# Side-chain changes in a nanobody against mouse TIMP-1

The target was the NTR domain of mouse metalloproteinase inhibitor 1 (TIMP-1), a natural inhibitor of matrix metalloproteinases. The site combined its N-terminus with neighbouring loops and strands.

Target sequence: CSCAPPHPQTAFCNSDLVIRAKFMGSPEINETTLYQRYKIKMTKMLKGFKAVGNAADIRYAYTPVMESLCGYAHKSQNRSEEFLITGRLRNGNLHISACSFLVPWRTLSPAQQRAFSKTYSAGC

Starting nanobody (VHH): QLQLVESGGGLVQAGGSMRLSCAASRNIINFAIGWHRQAPGKQRELVAKIEDGTPSYADSVKGRFTISRDNTKNTVYLQMNSLKVEDTAVYYCAAFDIDTLEVYWGQGTQVTVSS

Predicted starting complex, target first:
Amino acid sequence: CSCAPPHPQTAFCNSDLVIRAKFMGSPEINETTLYQRYKIKMTKMLKGFKAVGNAADIRYAYTPVMESLCGYAHKSQNRSEEFLITGRLRNGNLHISACSFLVPWRTLSPAQQRAFSKTYSAGC
Amino acid sequence: QLQLVESGGGLVQAGGSMRLSCAASRNIINFAIGWHRQAPGKQRELVAKIEDGTPSYADSVKGRFTISRDNTKNTVYLQMNSLKVEDTAVYYCAAFDIDTLEVYWGQGTQVTVSS
């Protein structure tokens, strides 16, 4: 997969969902569809309320199994770390890829954290 | 909403050549598109792909296979030369939409290389 990471503002604007969430282990692989899904614990929704409703609980992040099709491979074993996750909705499910803006929340600067929480929405 | 149809597979002798085609139901300019294959008892693997006009190949086929795209016909081709028995597999066309994150697969075409 040869995509470049997008600028954070662009990633926010182009995504259907932007959330903070923790990854809860190894992915579940569907050998028929060749998608896998990571169980996640969403701690905050930053964008997507109109699409899924304000009470929605996003429990999985779906991605292709094959890296050749830009499947996301989660490498951290730390189940307590929050990630900023951006993605698209398909049939009500969160989909992510290796091309998605997806980083540990702690690696964002304070300005970027404030931007994802409130400022970026104005610039779409 | 994207349909992919493979054609061109069949039986060929080792050392021979074959050309596969993948016809798409609509414009594929914004897709990462290419060929995967699955031999009996093995996992499906990448053979060749075109991303943003740039081809890339699995090591096992470099120098023997060529991927190309005709955007006016919404078709991707795989020219396979110097075929080996180990190239025997079902060949699948696959496309990845970078914007929607969707993957589309064709139904596959059998390629059998006899010695």

Residues are numbered sequentially along each chain, not by an antibody scheme. All structures were computed rather than measured, as was every judgement of whether a change strengthened, weakened or preserved binding.

In the starting model, binder framework residues H36, R44, L46 and W105 covered target L34, M66, S68 and L69. CDR2 reached target S2, while CDR3 ran from target Y35, P64, L69 and C70 across to R88, R90 and the H95 to S97 stretch. Each variant was built on the best design so far, called the current lead.

## D99->R

When D99->R was introduced into the starting design, predicted binding declined. In CDR3, D99 had made a backbone hydrogen bond to target R88. The variant could not be placed reliably, so repulsion between the two arginines was only a possible cause.

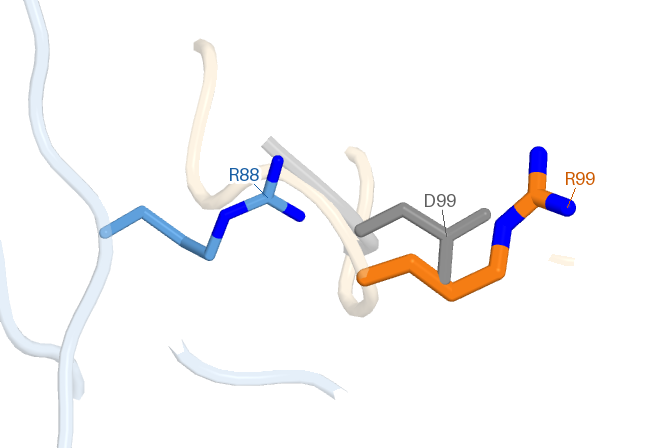
D99->R beside target R88, with the old side chain gray, the new one orange and the target's residues blue. These views use one predicted model apiece and draw its polar contacts as dashes; the text counts only contacts that most of the models share.

## L101->D

Introduced into CDR3, L101->D gave a lower predicted affinity. The leucine had rested against target R88, H95, I96 and S97, with its backbone hydrogen-bonded to R90. No dependable pose emerged for aspartate, which was probably too short and polar to cover that surface.

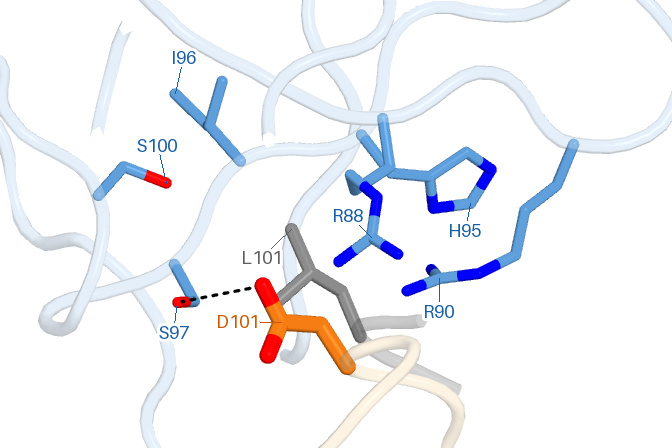
L101->D with target R88, R90, H95, I96, S97 and S100.

## E51->R + D52->S + L101->W + V103->P

The affinity computed for this combination trailed that of the current lead by a wide margin. Binder E51 had hydrogen-bonded to target S2, L101 had covered the patch around target H95, and V103 had met target Y35, P64 and L69. Binder D52 had no lasting contact. The new binding mode was uncertain, and the loss could not be assigned to any one change.

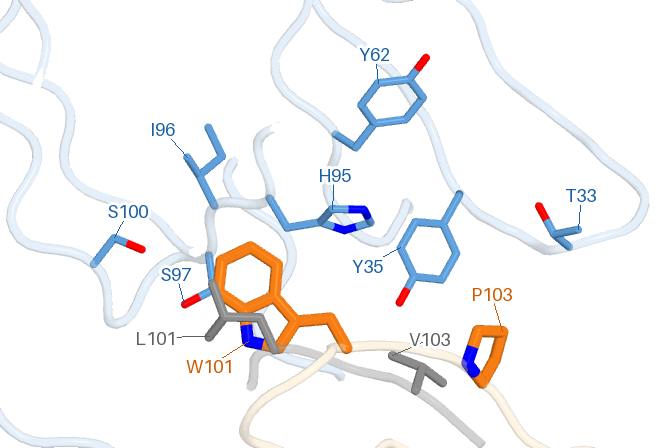
L101->W + V103->P with target T33, Y35, Y62, H95, I96, S97 and S100.

## D99->Y

With D99->Y in the current lead, modelled binding weakened. Tyrosine removed a negative charge near target R88 and added bulk. Without a trustworthy pose, it was unclear whether the backbone hydrogen bond to that arginine survived.

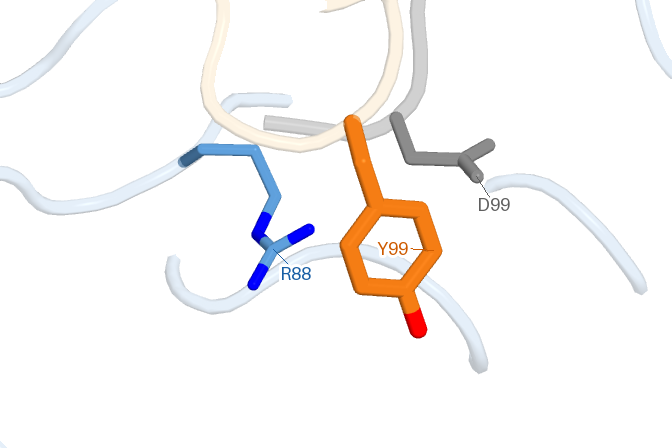
D99->Y next to target R88.

## V103->F

Placed in CDR3, V103->F severely compromised the predicted affinity. Valine had sat against target Y35, P64 and L69 while its backbone hydrogen-bonded to Y35. The variant found no convincing position on the target, suggesting that the space was too tight for a phenyl ring.

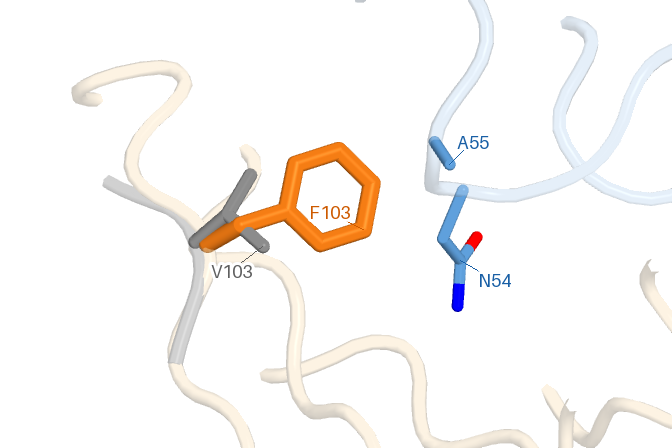
V103->F, with the old binder laid onto the new pose, near target N54 and A55.

## E51->K

The expected affinity with E51->K fell short of the current lead's. This CDR2 glutamate had hydrogen-bonded to both the backbone and the side chain of target S2. The new complex was poorly defined, but lysine cannot accept hydrogen bonds as a carboxylate does, and its charge may have been unwelcome near the target's N-terminal amine.

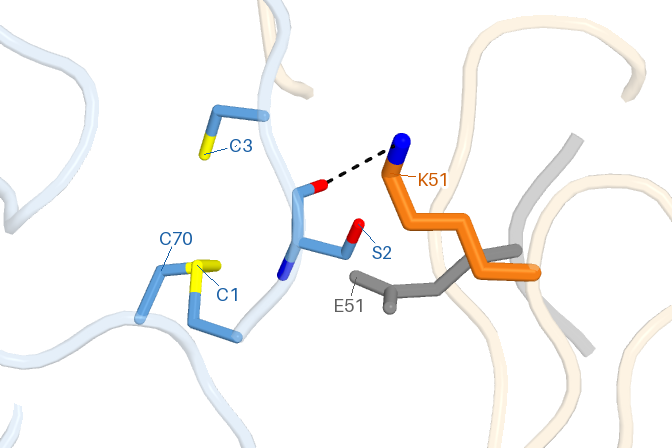
E51->K with target C1, S2, C3 and C70.

## E51->I

When E51->I was introduced, computed binding declined, and no reliable pose was found. An isoleucine side chain cannot hydrogen-bond to target S2. Since neutral and positive replacements both fared worse, loss of the carboxylate was the simplest shared explanation.

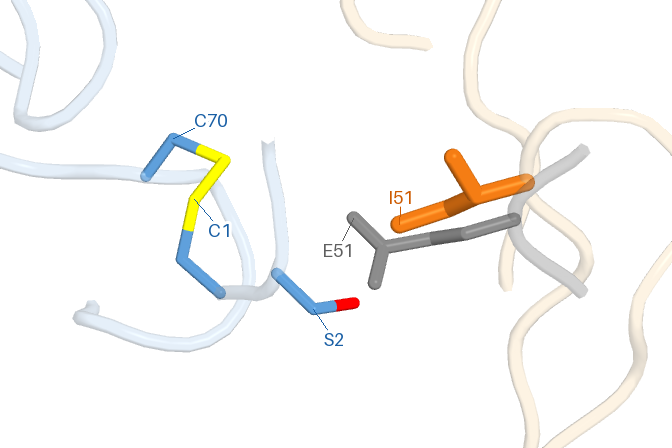
E51->I with target C1, S2 and C70.

## T100->N

Introduced into CDR3, T100->N left the predicted affinity about the same. Threonine had only grazed target R88, whereas asparagine hydrogen-bonded to it. Target S97 gained contact with binder F96 and lost it with L101, and binder R44 parted from target L34. These shifts may have cancelled out, and the change was not kept.

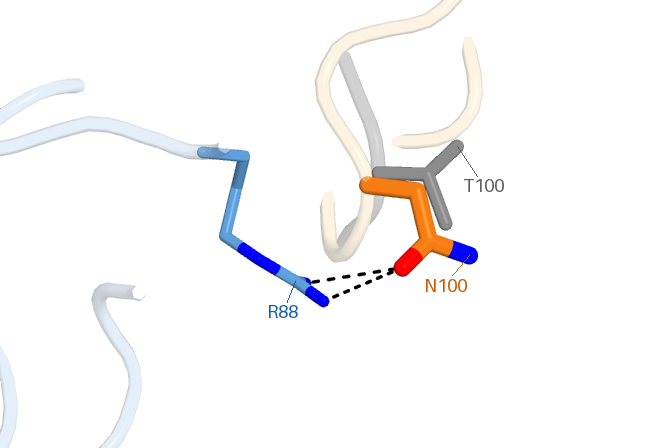
T100->N beside target R88.

## V103->P

The modelled affinity with V103->P lay far below that of the current lead, and the pose was uncertain. Proline lacks an amide hydrogen and restricts the main chain. It could therefore have disrupted both the backbone hydrogen bond to target Y35 and the fit against target P64 and L69.

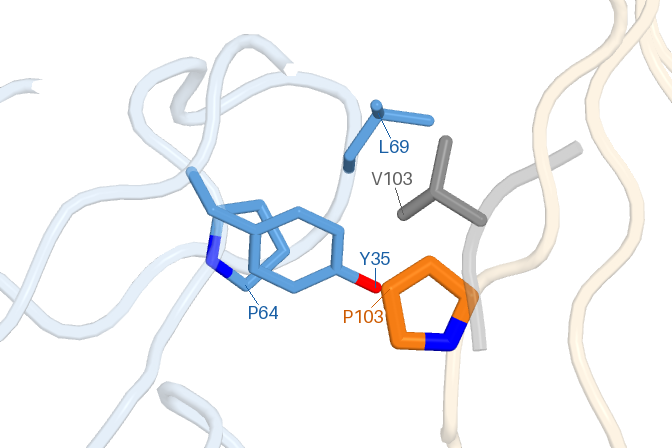
V103->P with target Y35, P64 and L69.

## L101->H

Once L101->H was made, predicted binding dropped. Histidine gave no well-defined complex to compare with leucine's fit against target R88 and H95 to S97. As with aspartate, a more polar side chain seemed a poor substitute on this patch.

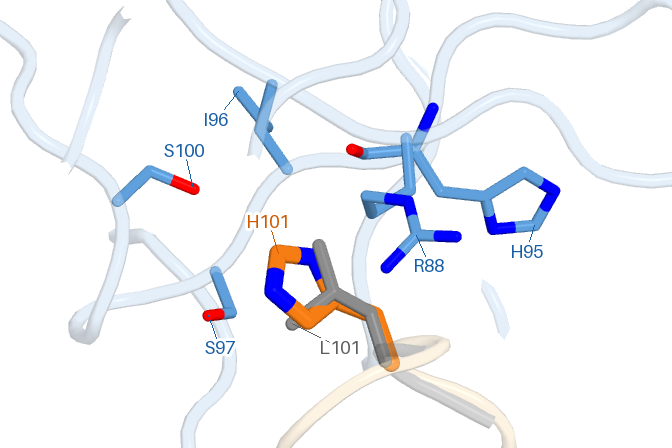
L101->H with target R88, H95, I96, S97 and S100.

## I98->K

Introduced into CDR3, I98->K gave a greatly improved predicted affinity. Isoleucine had made no consistent contact, whereas lysine hydrogen-bonded to the backbone of target S2. Binder E51 lost its bond to that serine's side chain but kept the one to its backbone. Lysine's long reach and terminal donor group probably let an idle position help hold the target's N-terminal segment. This variant became the current lead.

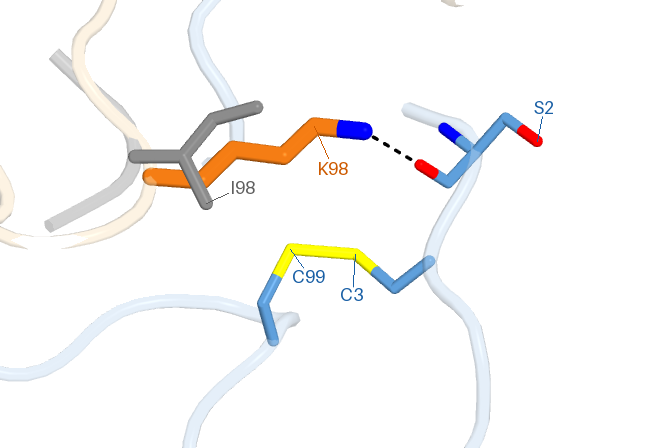
I98->K with target S2, C3 and C99.

## V103->Y

The affinity computed for V103->Y was far below that of the new lead. Valine's contacts with target Y35, P64 and L69 gave way to an unreliable pose. As with phenylalanine, the ring was probably too large.

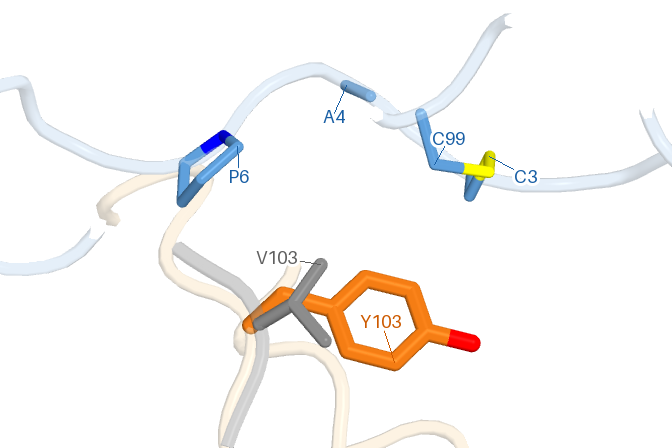
V103->Y, with the old binder laid onto the new pose, near target C3, A4, P6 and C99.

## V103->A

When V103->A was introduced into the current lead, predicted binding improved. Alanine kept the backbone hydrogen bond to target Y35 but gave up valine's packing against Y35, P64 and L69. Binder A94 now touched target L69 and binder F96 reached target P64 and S97, although binder H36 lost contact with L69. The smaller side chain apparently let its neighbours settle closer. The change was carried forward with K98.

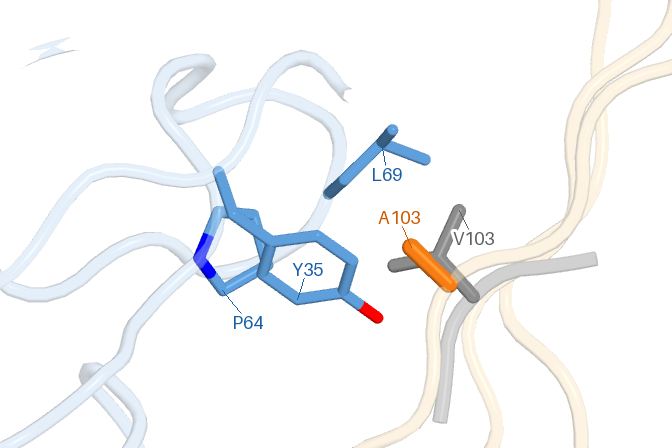
V103->A with target Y35, P64 and L69.

## K49->L + E51->W + L101->T + A103->F

Together, these changes sharply reduced the expected affinity and left the pose unresolved. Binder K49 had only brushed target C1 and S68, but E51 had held target C1 and S2, L101 had covered the patch around target H95, and A103 had bonded to target Y35. Phenylalanine at 103 was a suspect from its earlier result, although nothing here isolated it.

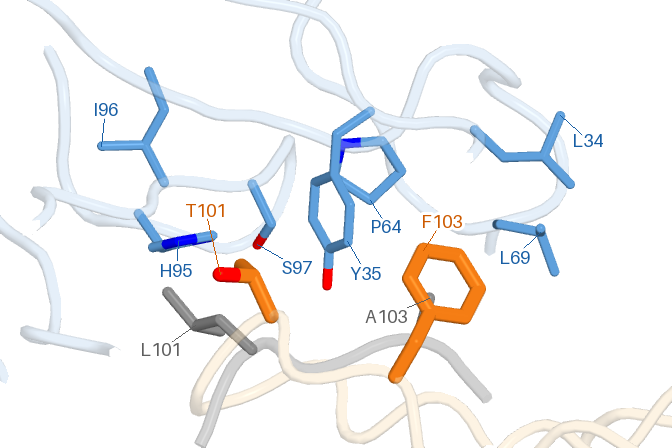
L101->T + A103->F with target L34, Y35, P64, L69, H95, I96 and S97.

## D99->Y with K98 and A103 present

The predicted affinity with D99->Y trailed that of the current lead. In this background, D99 had formed a salt bridge with target R88 as well as the backbone hydrogen bond. Tyrosine kept only the backbone bond, so the lost charge pair plausibly contributed.

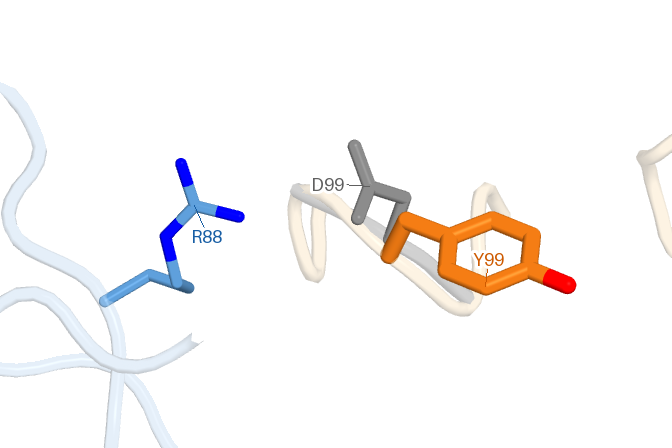
D99->Y beside target R88.

## A103->I

When A103->I was introduced, computed binding fell steeply. Isoleucine kept the backbone bond to target Y35 and restored packing against Y35, P64 and L69, and binder H36 regained target L69. However, binder A94 lost target L69 and binder W105 lost target M66. Bulk at 103 seemed to gain local contact by propping the surrounding interface apart.

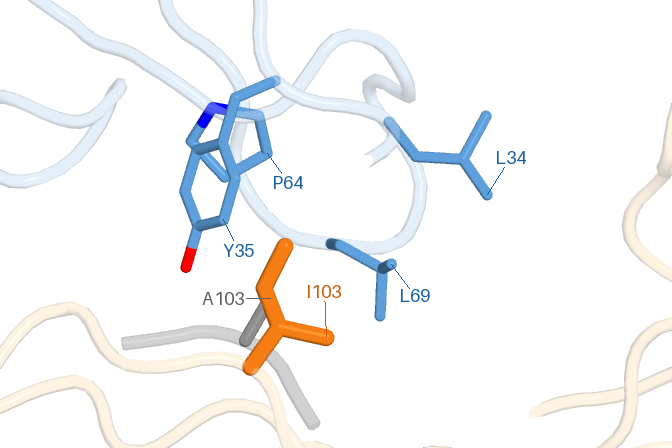
A103->I with target L34, Y35, P64 and L69.

## L101->Y

Introduced into the binder, L101->Y gave a slightly improved predicted affinity. Tyrosine retained leucine's contacts with target R88, H95, I96 and S97 and extended to G87 and S100. Binder H36 also touched target L69 again. The broad ring may have supplied nonpolar coverage that aspartate and histidine could not. The change joined the current lead.

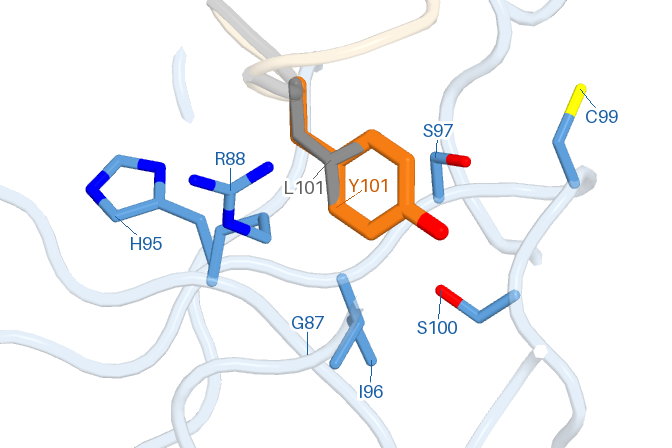
L101->Y with target G87, R88, H95, I96, S97, C99 and S100.

## A32->V + I33->V + P55->T + D99->R

The modelled affinity of this combination exceeded that of the current lead. In CDR1, V32 lightly touched target S68 and C70, where alanine had made no stable contact. Binder positions 33 and 55 had no persistent target contact before or after. R99 lost the backbone hydrogen bond to target R88 and merely skimmed that residue, while binder Y101 lost target S100.

These contacts did not explain the gain. D99->R alone had been unfavourable in the starting design, so either its effect depended on the background or its companions outweighed it. All four changes were carried forward.

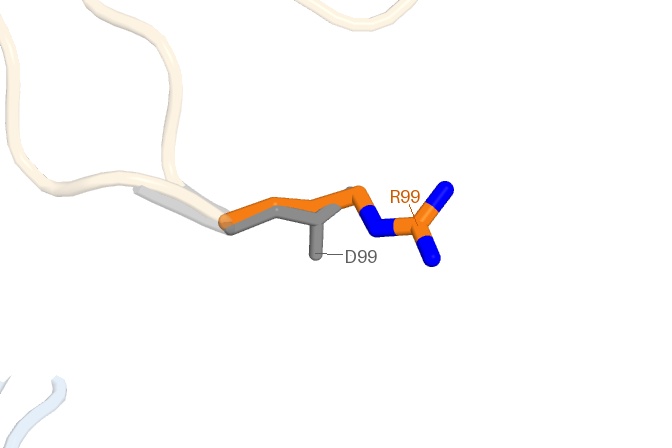
D99->R, with no target residue near enough to be drawn.

## E51->Y

When E51->Y was introduced into the current lead, predicted binding declined sharply. Glutamate had lain against target C1 and S2 and hydrogen-bonded to the S2 backbone, whereas tyrosine made no sustained contact. Binder H36 also lost target L69, and binder F96 lost target S97. Binder Y101 gained a backbone bond to target R90 and contact with S100, apparently too little to compensate. The result again pointed to a need for the carboxylate, and the change was dropped.

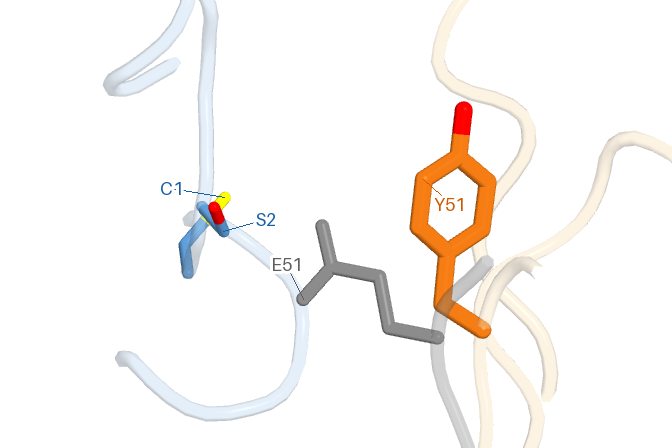
E51->Y with target C1 and S2.

## The final design and the target's preferences

The best design carried A32->V + I33->V + P55->T + I98->K + D99->R + L101->Y + V103->A. It was predicted to bind far better than the start, and its interface was modelled with confidence.

Final sequence: QLQLVESGGGLVQAGGSMRLSCAASRNIINFVVGWHRQAPGKQRELVAKIEDGTTSYADSVKGRFTISRDNTKNTVYLQMNSLKVEDTAVYYCAAFDKRTYEAYWGQGTQVTVSS

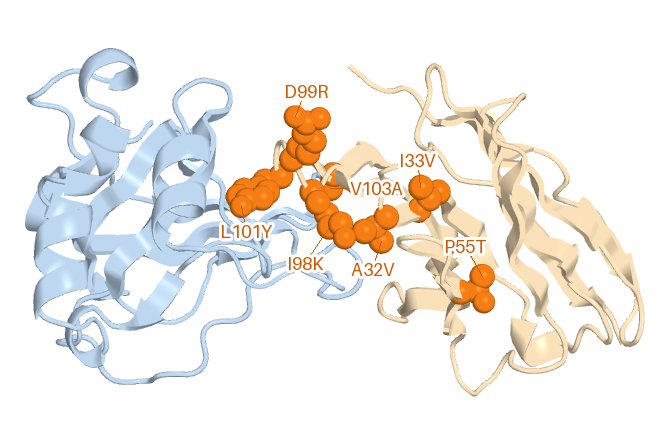
The whole final complex, with the target pale blue, the binder pale orange and the side chains that differ from the start as orange spheres.

The predictions favored holding the backbone of target S2 with both a glutamate at binder position 51 and a lysine at 98. On the patch formed by target R88 and H95 to S97, they favored a sizeable, mostly nonpolar side chain at binder 101, with tyrosine slightly ahead of leucine. At binder 103 they favored a small residue, alanine, which kept the backbone bond to target Y35 and seemed to leave room for binder A94 and F96.

Binder H36, R44, L46, F96 and W105 covered the largely hydrophobic surface around target L34, M66 and L69, and binder E102 formed a salt bridge with target R90. These positions were never varied, so their best side chains remained unknown. Binder 100 tolerated asparagine, and the preference at 99 was unsettled.

The predictions argued against replacing binder E51 with lysine, isoleucine or tyrosine, against aspartate or histidine at 101, and against tyrosine at 99. They strongly disfavored proline, isoleucine and aromatic rings at 103, where a side chain that touched more of the target could still weaken the modelled binding.